# Reviewing a nanobody interface on a DUF3052 family protein

The nanobody covers a patch of a DUF3052 family protein where largely nonpolar strands lie between helices and charged loops. The surface offers a tryptophan, accessible backbone groups and arginine side chains. All structures and outcomes here are computed; none of these binders was made or assayed.

Target sequence: MDNPLAKKLLIRSGSRLLVRNAPPGYLEKLEPLPDGVQLLTTVEGTFDVVLLFVHNKAEVDALALESTLAARRGGVVWLIYPKKSQNAQTDINRDTGWEVLWDAGWVGIAIVAIDDAWAALRFRPASDVKRSPNSTLR

Starting nanobody: QVQLQESGGGLVQPGGSLRLSCAASGSISWNFQIGWYRQAPGKQREPVAISIGFSYLEYAEPVKGRFTISRDNAQNKVYLQMNSLKPEDTAVYYCWLRDLLSGRESWGQGTQVTVSS

Backbone model:
Amino acid sequence: MDNPLAKKLLIRSGSRLLVRNAPPGYLEKLEPLPDGVQLLTTVEGTFDVVLLFVHNKAEVDALALESTLAARRGGVVWLIYPKKSQNAQTDINRDTGWEVLWDAGWVGIAIVAIDDAWAALRFRPASDVKRSPNSTLR
Amino acid sequence: QVQLQESGGGLVQPGGSLRLSCAASGSISWNFQIGWYRQAPGKQREPVAISIGFSYLEYAEPVKGRFTISRDNAQNKVYLQMNSLKPEDTAVYYCWLRDLLSGRESWGQGTQVTVSS
Repeated sequence: MDNPLAKKLLIRSGSRLLVRNAPPGYLEKLEPLPDGVQLLTTVEGTFDVVLLFVHNKAEVDALALESTLAARRGGVVWLIYPKKSQNAQTDINRDTGWEVLWDAGWVGIAIVAIDDAWAALRFRPASDVKRSPNSTLR
Repeated sequence: QVQLQESGGGLVQPGGSLRLSCAASGSISWNFQIGWYRQAPGKQREPVAISIGFSYLEYAEPVKGRFTISRDNAQNKVYLQMNSLKPEDTAVYYCWLRDLLSGRESWGQGTQVTVSS
């Protein structure tokens, strides 16, 4: 029986999964993973799914770009940050602190609650974002 | 709940210019997609310009090279610079915003642009 969180984070069977900067003990909370998932905590080659935990903007600035570039073309990238209830001192939220990614051409396209403490924000290249439904632009 | 209000429309001669502005009632970020649509009498509303993220811009073919979409997130404003206007550009122009994280869209009430000699 796979952990429901794996479906929420789009972690499929056989995926290469990168988890960076996770809080102590959090890797256990991801189990059980789908069959054949290879979980790494360092960037080695490319990954189908990337989870990067960040507590504040300094960590976004230091870690986010390398982590997003570790995802394969079309891969899934999650930036996981504390909810205000978890860290009232944080200087990031859903709309603030992502300048390093925005400047590199990435935008947030989905947000999910992982648990009471953490939210996950999915980033994709802006060129891959679905346009307005009735748009005739190319 | 972002509310949008356009301004800057009016009557202009062919070849003239107008700058449309759109004020958003709340904070916008680069996780918001922005756009301008227009609707001429008797026609369906159509996209004119869409901006996604910092540098991704798309324009309808009839306006390429003449119209420029831009934004000022600090002032919660979206703009459409319209140059070399033609009678075919006559329409009500609508500001549009999509919160990419929720998929929620907002529309302005529209501003009339009339290009006539």

Numbering runs sequentially along each chain rather than following an antibody scheme. At the start, the binder's CDR1 loop lies against target Asp95 and Trp102, CDR2 reaches from Ala126 to Arg131, and CDR3 covers Arg94 and the strand around Ile109. Each variant is built from and compared with the reference, the best design so far.

## 1. Asp99 to Arg

Mutating Asp99 to Arg in CDR3 reduces predicted binding. The aspartate forms a salt bridge with target Arg94, so reversing its charge probably turns attraction into repulsion. The variant has no reliable bound model and is dropped.

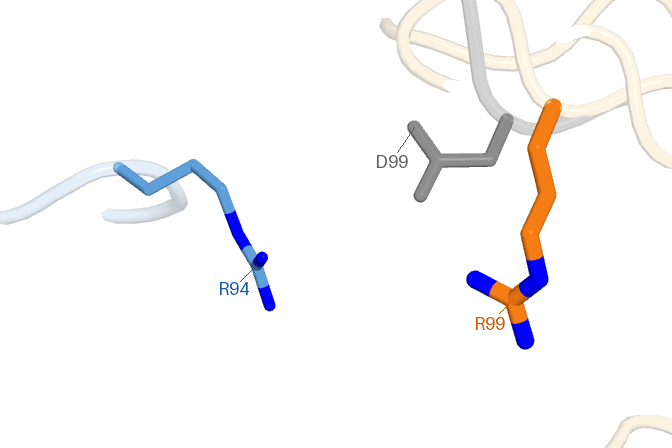
Asp99 to Arg beside target Arg94, with the old side chain gray, the new one orange and the target blue. Only one of the repeated predictions is pictured each time, with dashes for its possible hydrogen bonds; some don't hold up in repeat predictions, and the text doesn't count them.

## 2. Ile52 to Thr and Glu58 to Asp

Together, Ile52 to Thr and Glu58 to Asp in CDR2 are predicted to stabilize the complex, and both enter the reference. Thr52 still touches target Val129 but gives up Ala126, which binder Tyr56 picks up. Asp58 keeps the salt bridge to target Arg131, while its packing moves from that residue to Leu137. Smaller side chains may let the loop settle more comfortably, but neither mutation can be credited alone.

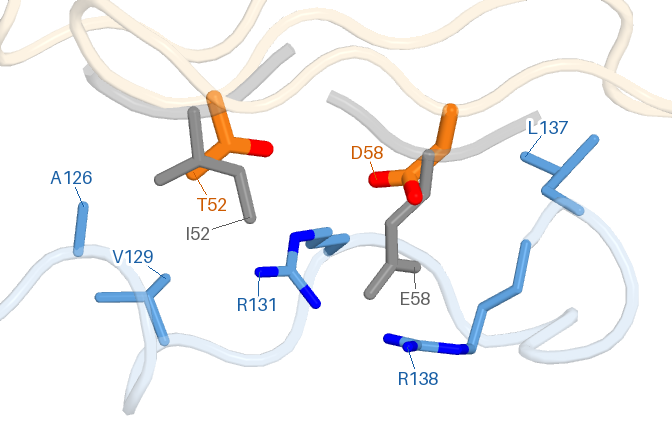
Ile52 to Thr and Glu58 to Asp, with target Ala126, Val129, Arg131 and Leu137.

## 3. Gly53 to Met

Gly53 to Met in CDR2 ranks far worse and is discarded. The glycine only grazes target Val107 and Ala126, and the variant cannot be placed with confidence. The position may lack room for a side chain or need glycine's backbone flexibility.

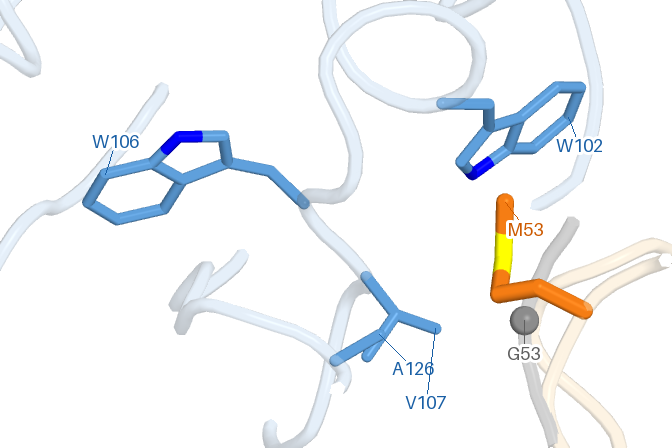
Gly53 to Met near target Trp102, Trp106, Val107 and Ala126.

## 4. Leu101 to Phe

The predicted effect of Leu101 to Phe in CDR3 is negative, so leucine stays. It sits among target Arg94, Gly108, Ile109, Ala110 and Leu121. Phenylalanine keeps these neighbors and adds Ile111, so lost contacts do not explain the result. Its rigid ring may simply fit less well.

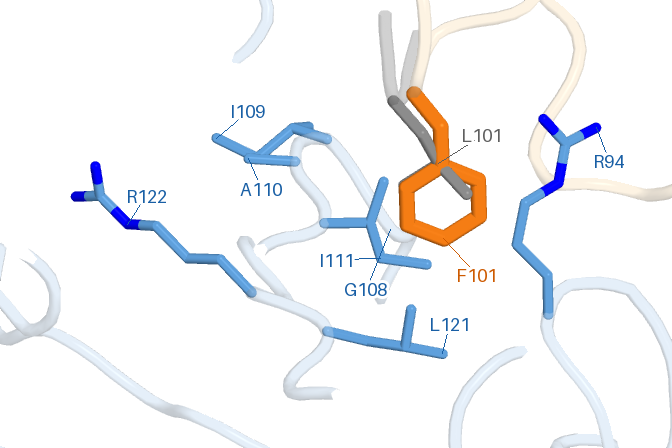
Leu101 to Phe among target Arg94, Gly108 through Ile111, and Leu121.

## 5. Leu101 to Ile

With Leu101 to Ile, predicted binding is improved, and the mutation is carried forward. Isoleucine retains leucine's contacts and reaches target Ile111. Phenylalanine reaches it too, so the advantage probably comes from how the compact, beta-branched side chain fits the nonpolar strands.

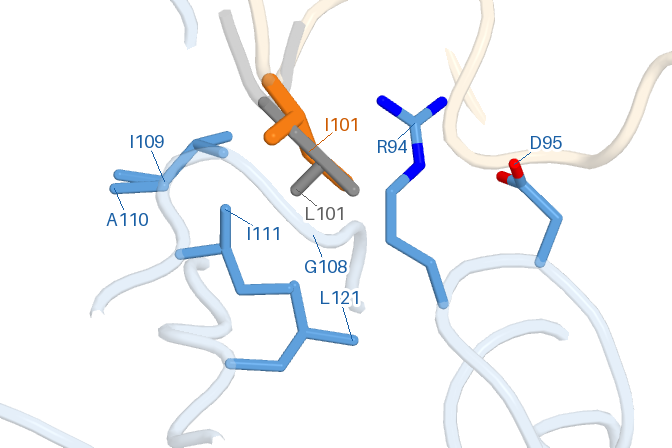
Leu101 to Ile with target Arg94, Ile109, Ile111 and Leu121.

## 6. Arg98 to Gly and Ile101 to Asp

Combining Arg98 to Gly with Ile101 to Asp in CDR3 is predicted to destabilize the complex severely, and neither is kept. In the reference, Arg98 brushes target Lys130 and Arg131, while Ile101 rests on the strands. The variant's placement is uncertain. A charge on nonpolar surface could be costly and glycine could loosen the loop, but their effects cannot be separated.

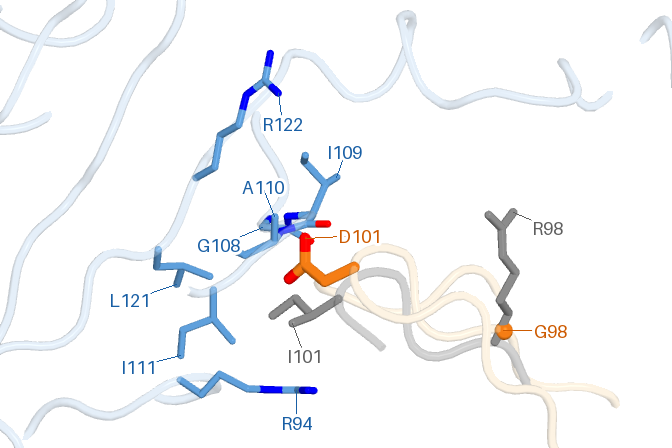
Ile101 to Asp and Arg98 to Gly, overlaid on the reference pose, with target Arg94, Ile109, Ile111 and Leu121.

## 7. Asp99 to Gln

Asp99 to Gln ranks worse, and the reference stands. Glutamine loses the salt bridge to target Arg94 and finds no lasting partner, while binder Ser29 loses touch with target Trp102. A setback even with a neutral replacement suggests that the negative charge itself is useful.

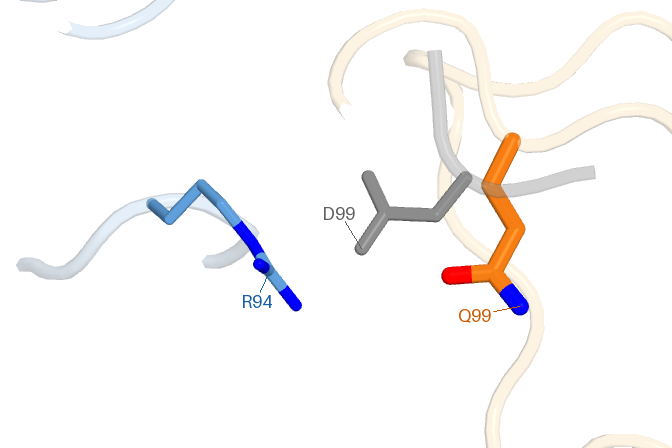
Asp99 to Gln next to target Arg94.

## 8. Phe54 to Leu

Phe54 to Leu in CDR2 has a positive predicted effect and joins the reference. Phenylalanine makes only glancing contact with target Trp102 and Asp103, whereas leucine settles against both. The smaller side chain seems easier to seat on this helix.

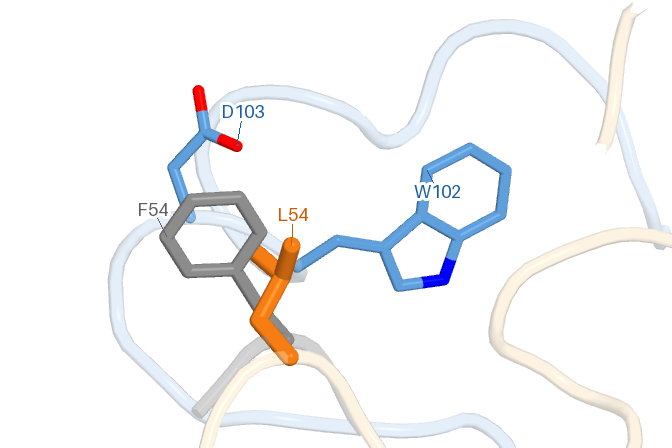
Phe54 to Leu with target Trp102 and Asp103.

## 9. Gln33 to Asn

Changing Gln33 to Asn in CDR1 sharply reduces predicted binding, so glutamine remains. It hydrogen-bonds to the backbone of target Lys130 and Arg131. Asparagine carries the same amide on a chain one carbon shorter and probably cannot reach, although there is no dependable model of the variant to confirm this.

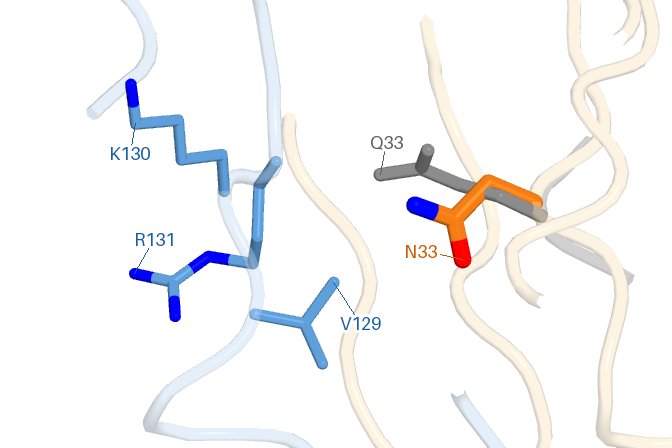
Gln33 to Asn, overlaid on the reference pose, with target Val129, Lys130 and Arg131.

## 10. Asp58 to Tyr

For Asp58 to Tyr in CDR2, the predicted effect is strongly negative, and aspartate is retained. It lies against target Arg131 and pairs with its charge. Tyrosine removes the acid and adds bulk, either of which might explain why no convincing bound arrangement emerges.

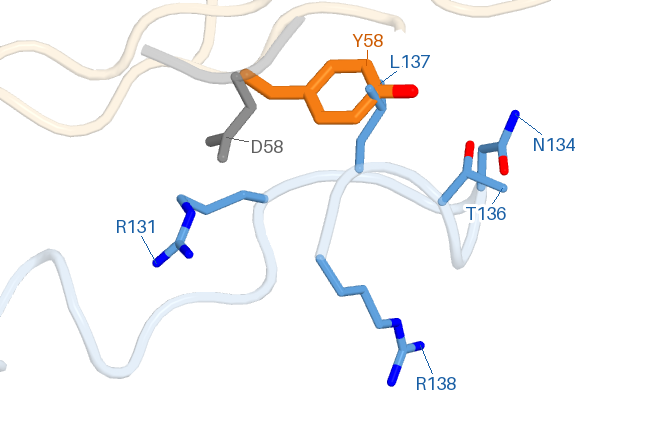
Asp58 to Tyr, overlaid on the reference pose, near target Arg131, Asn134 and Leu137.

## 11. Asn31 to Phe

Asn31 to Phe in CDR1 ranks far worse and is set aside. Asparagine hydrogen-bonds to target Trp102 and the backbone of Arg94 and Gly108. Phenylalanine touches Arg94, Gly108 and Leu121 without those bonds, and binder Ser29 loses target Asp95 and Trp102. New contacts from binder Thr52 to target Ala126, and from binder Trp96 and Glu105 to target Ser132, apparently cannot replace this polar network.

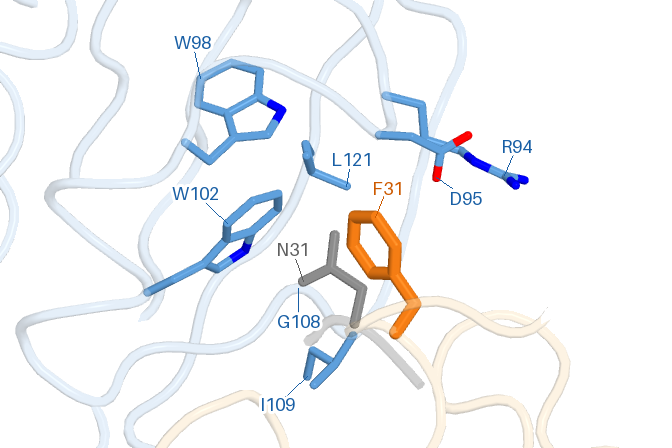
Asn31 to Phe among target Arg94, Asp95, Trp102, Gly108 and Leu121.

## 12. Asp99 to Tyr and Ile101 to Met

When Asp99 to Tyr is paired with Ile101 to Met, predicted binding is greatly reduced, and both are dropped. Tyr99 trades the salt bridge for hydrogen bonds and packing with target Arg94 and Asp95, while Met101 misses target Ile111. Binder Thr52 and Trp96 gain target Ala126 and Ser132 respectively, but binder Ser29 no longer packs against Asp95. Either CDR3 mutation, or both, could be responsible.

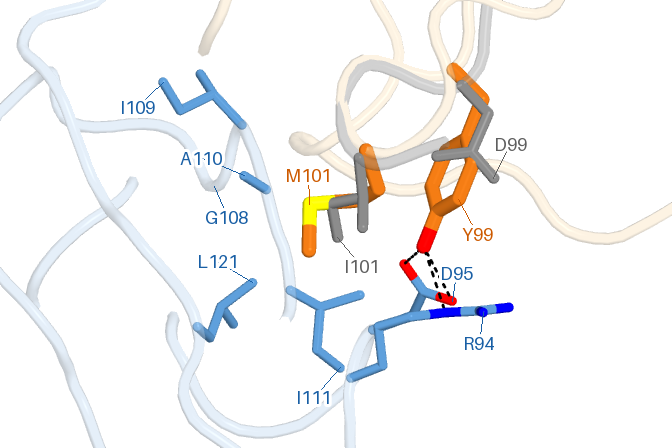
Asp99 to Tyr and Ile101 to Met, with target Arg94, Asp95, Ile111 and Leu121.

## 13. Ser29 to Val

Ser29 to Val in CDR1 is predicted to destabilize the complex substantially, so serine stays. Valine still touches target Asp95 and Trp102 but has no hydroxyl to hydrogen-bond with Asp95. Replacing that carboxylate's partner with a nonpolar group is the likely cost.

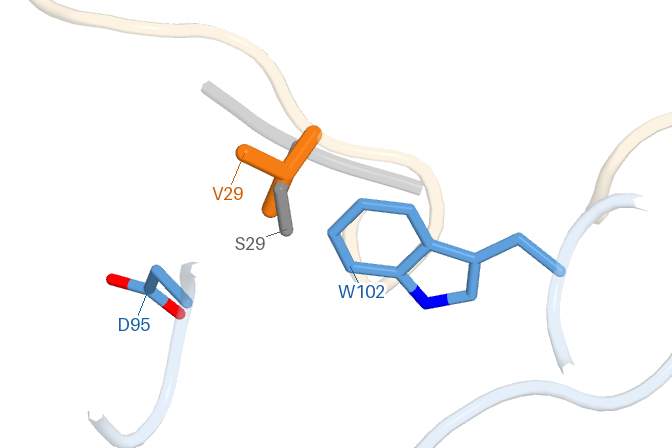
Ser29 to Val beside target Asp95 and Trp102.

## 14. Trp30 to Tyr

Trp30 to Tyr in CDR1 leaves predicted binding essentially unchanged, and the reference keeps tryptophan. Both rings lean on target Trp102, suggesting that this contact does not specifically need an indole.

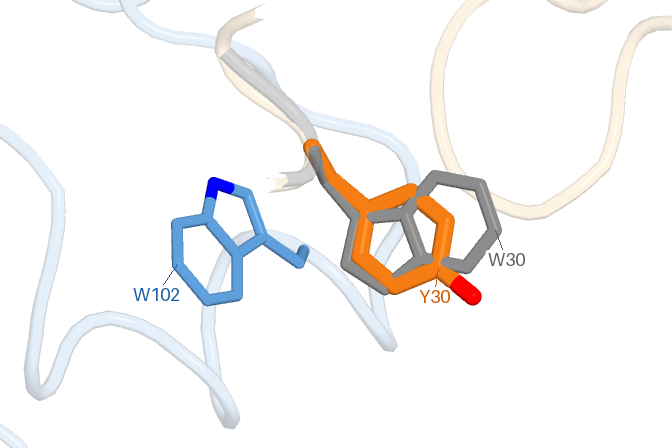
Trp30 to Tyr against target Trp102.

## 15. Asn31 to Arg

Asn31 to Arg has a large negative predicted effect and is not adopted. Arginine gains a salt bridge to target Asp95 but sits close to the positive charge of Arg94 and loses asparagine's hydrogen bonds. The binder shifts: its Thr52 gains target Ala126, while its Ser29 loses Asp95 and Trp102. As with phenylalanine, a larger side chain appears to disrupt the CDR1 network.

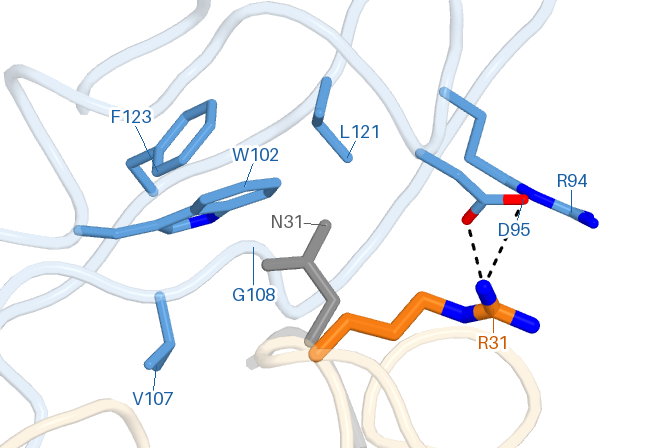
Asn31 to Arg with target Arg94, Asp95, Trp102 and Gly108.

## 16. Gly53 to Asp

With Gly53 to Asp, the design ranks far worse, and glycine stays. Its light contact with target Val107 and Ala126 gives way to a complex that cannot be modeled reliably. Since nonpolar methionine fares similarly, space or backbone shape is a likelier constraint than charge.

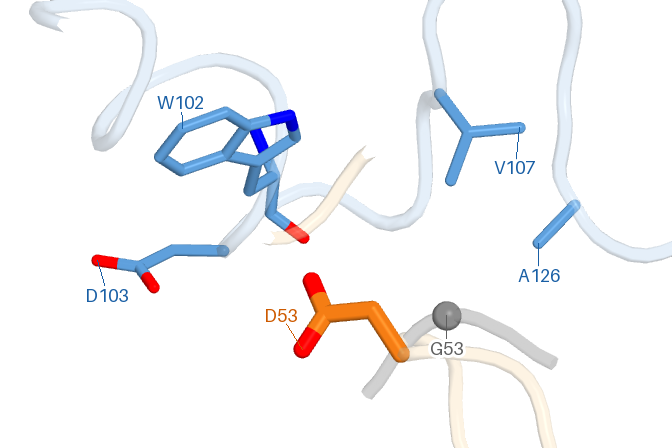
Gly53 to Asp, overlaid on the reference pose, near target Trp102, Asp103, Val107 and Ala126.

## 17. Ile101 to Met

On its own, Ile101 to Met reduces predicted binding, so isoleucine is kept. Methionine reaches target Ile111 here but loses Gly108, and its flexible chain may fit less snugly. The setback is smaller than in variant 12, suggesting that Tyr99 adds to the loss there.

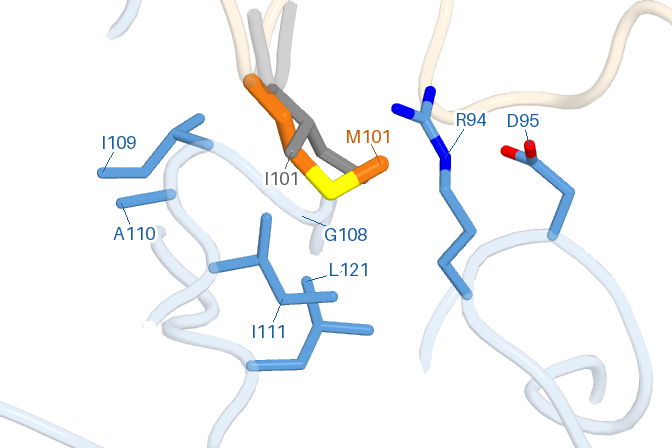
Ile101 to Met among target Arg94, Gly108 through Ile111, and Leu121.

## The resulting design and the target's preferences

The best design carries Ile52 to Thr, Phe54 to Leu, Glu58 to Asp and Leu101 to Ile. It ranks far better than the start, and its interface is predicted with confidence.

Final nanobody: QVQLQESGGGLVQPGGSLRLSCAASGSISWNFQIGWYRQAPGKQREPVAISTGLSYLDYAEPVKGRFTISRDNAQNKVYLQMNSLKPEDTAVYYCWLRDLISGRESWGQGTQVTVSS

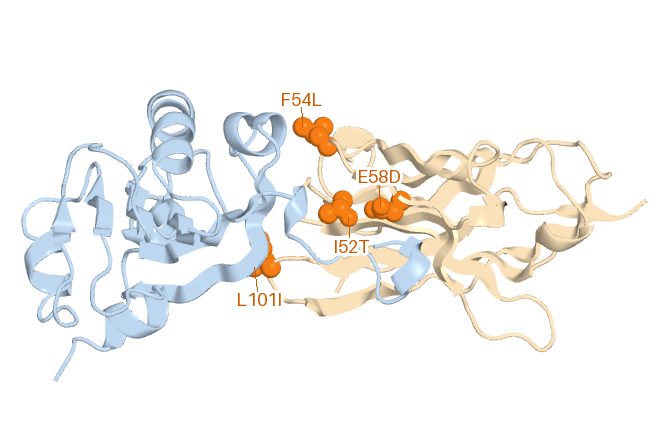
The final complex, with the target pale blue, the binder pale orange and side chains that differ from the start as orange spheres.

In CDR1, the predictions favor precise polar contacts: Ser29 for target Asp95, Asn31 for target Trp102 and the Arg94 and Gly108 backbone, and Gln33 for the target's Lys130 and Arg131 backbone. They also favor acids at binder positions 58 and 99, facing target Arg131 and Arg94 respectively.

For packing, the models prefer medium-sized, branched side chains, with binder Ile101 on the strands and Leu54 on the helix bearing target Trp102. Binder position 30 accepts tryptophan or tyrosine, while Thr52 is supported only in combination with Asp58.

The predictions argue against giving the binder a side chain at 53, enlarging 31, shortening 33, removing the hydroxyl at 29, losing either acid, or placing phenylalanine or methionine at 101. On this surface, added contacts are not expected to make up for a lost hydrogen-bond network or charge pair.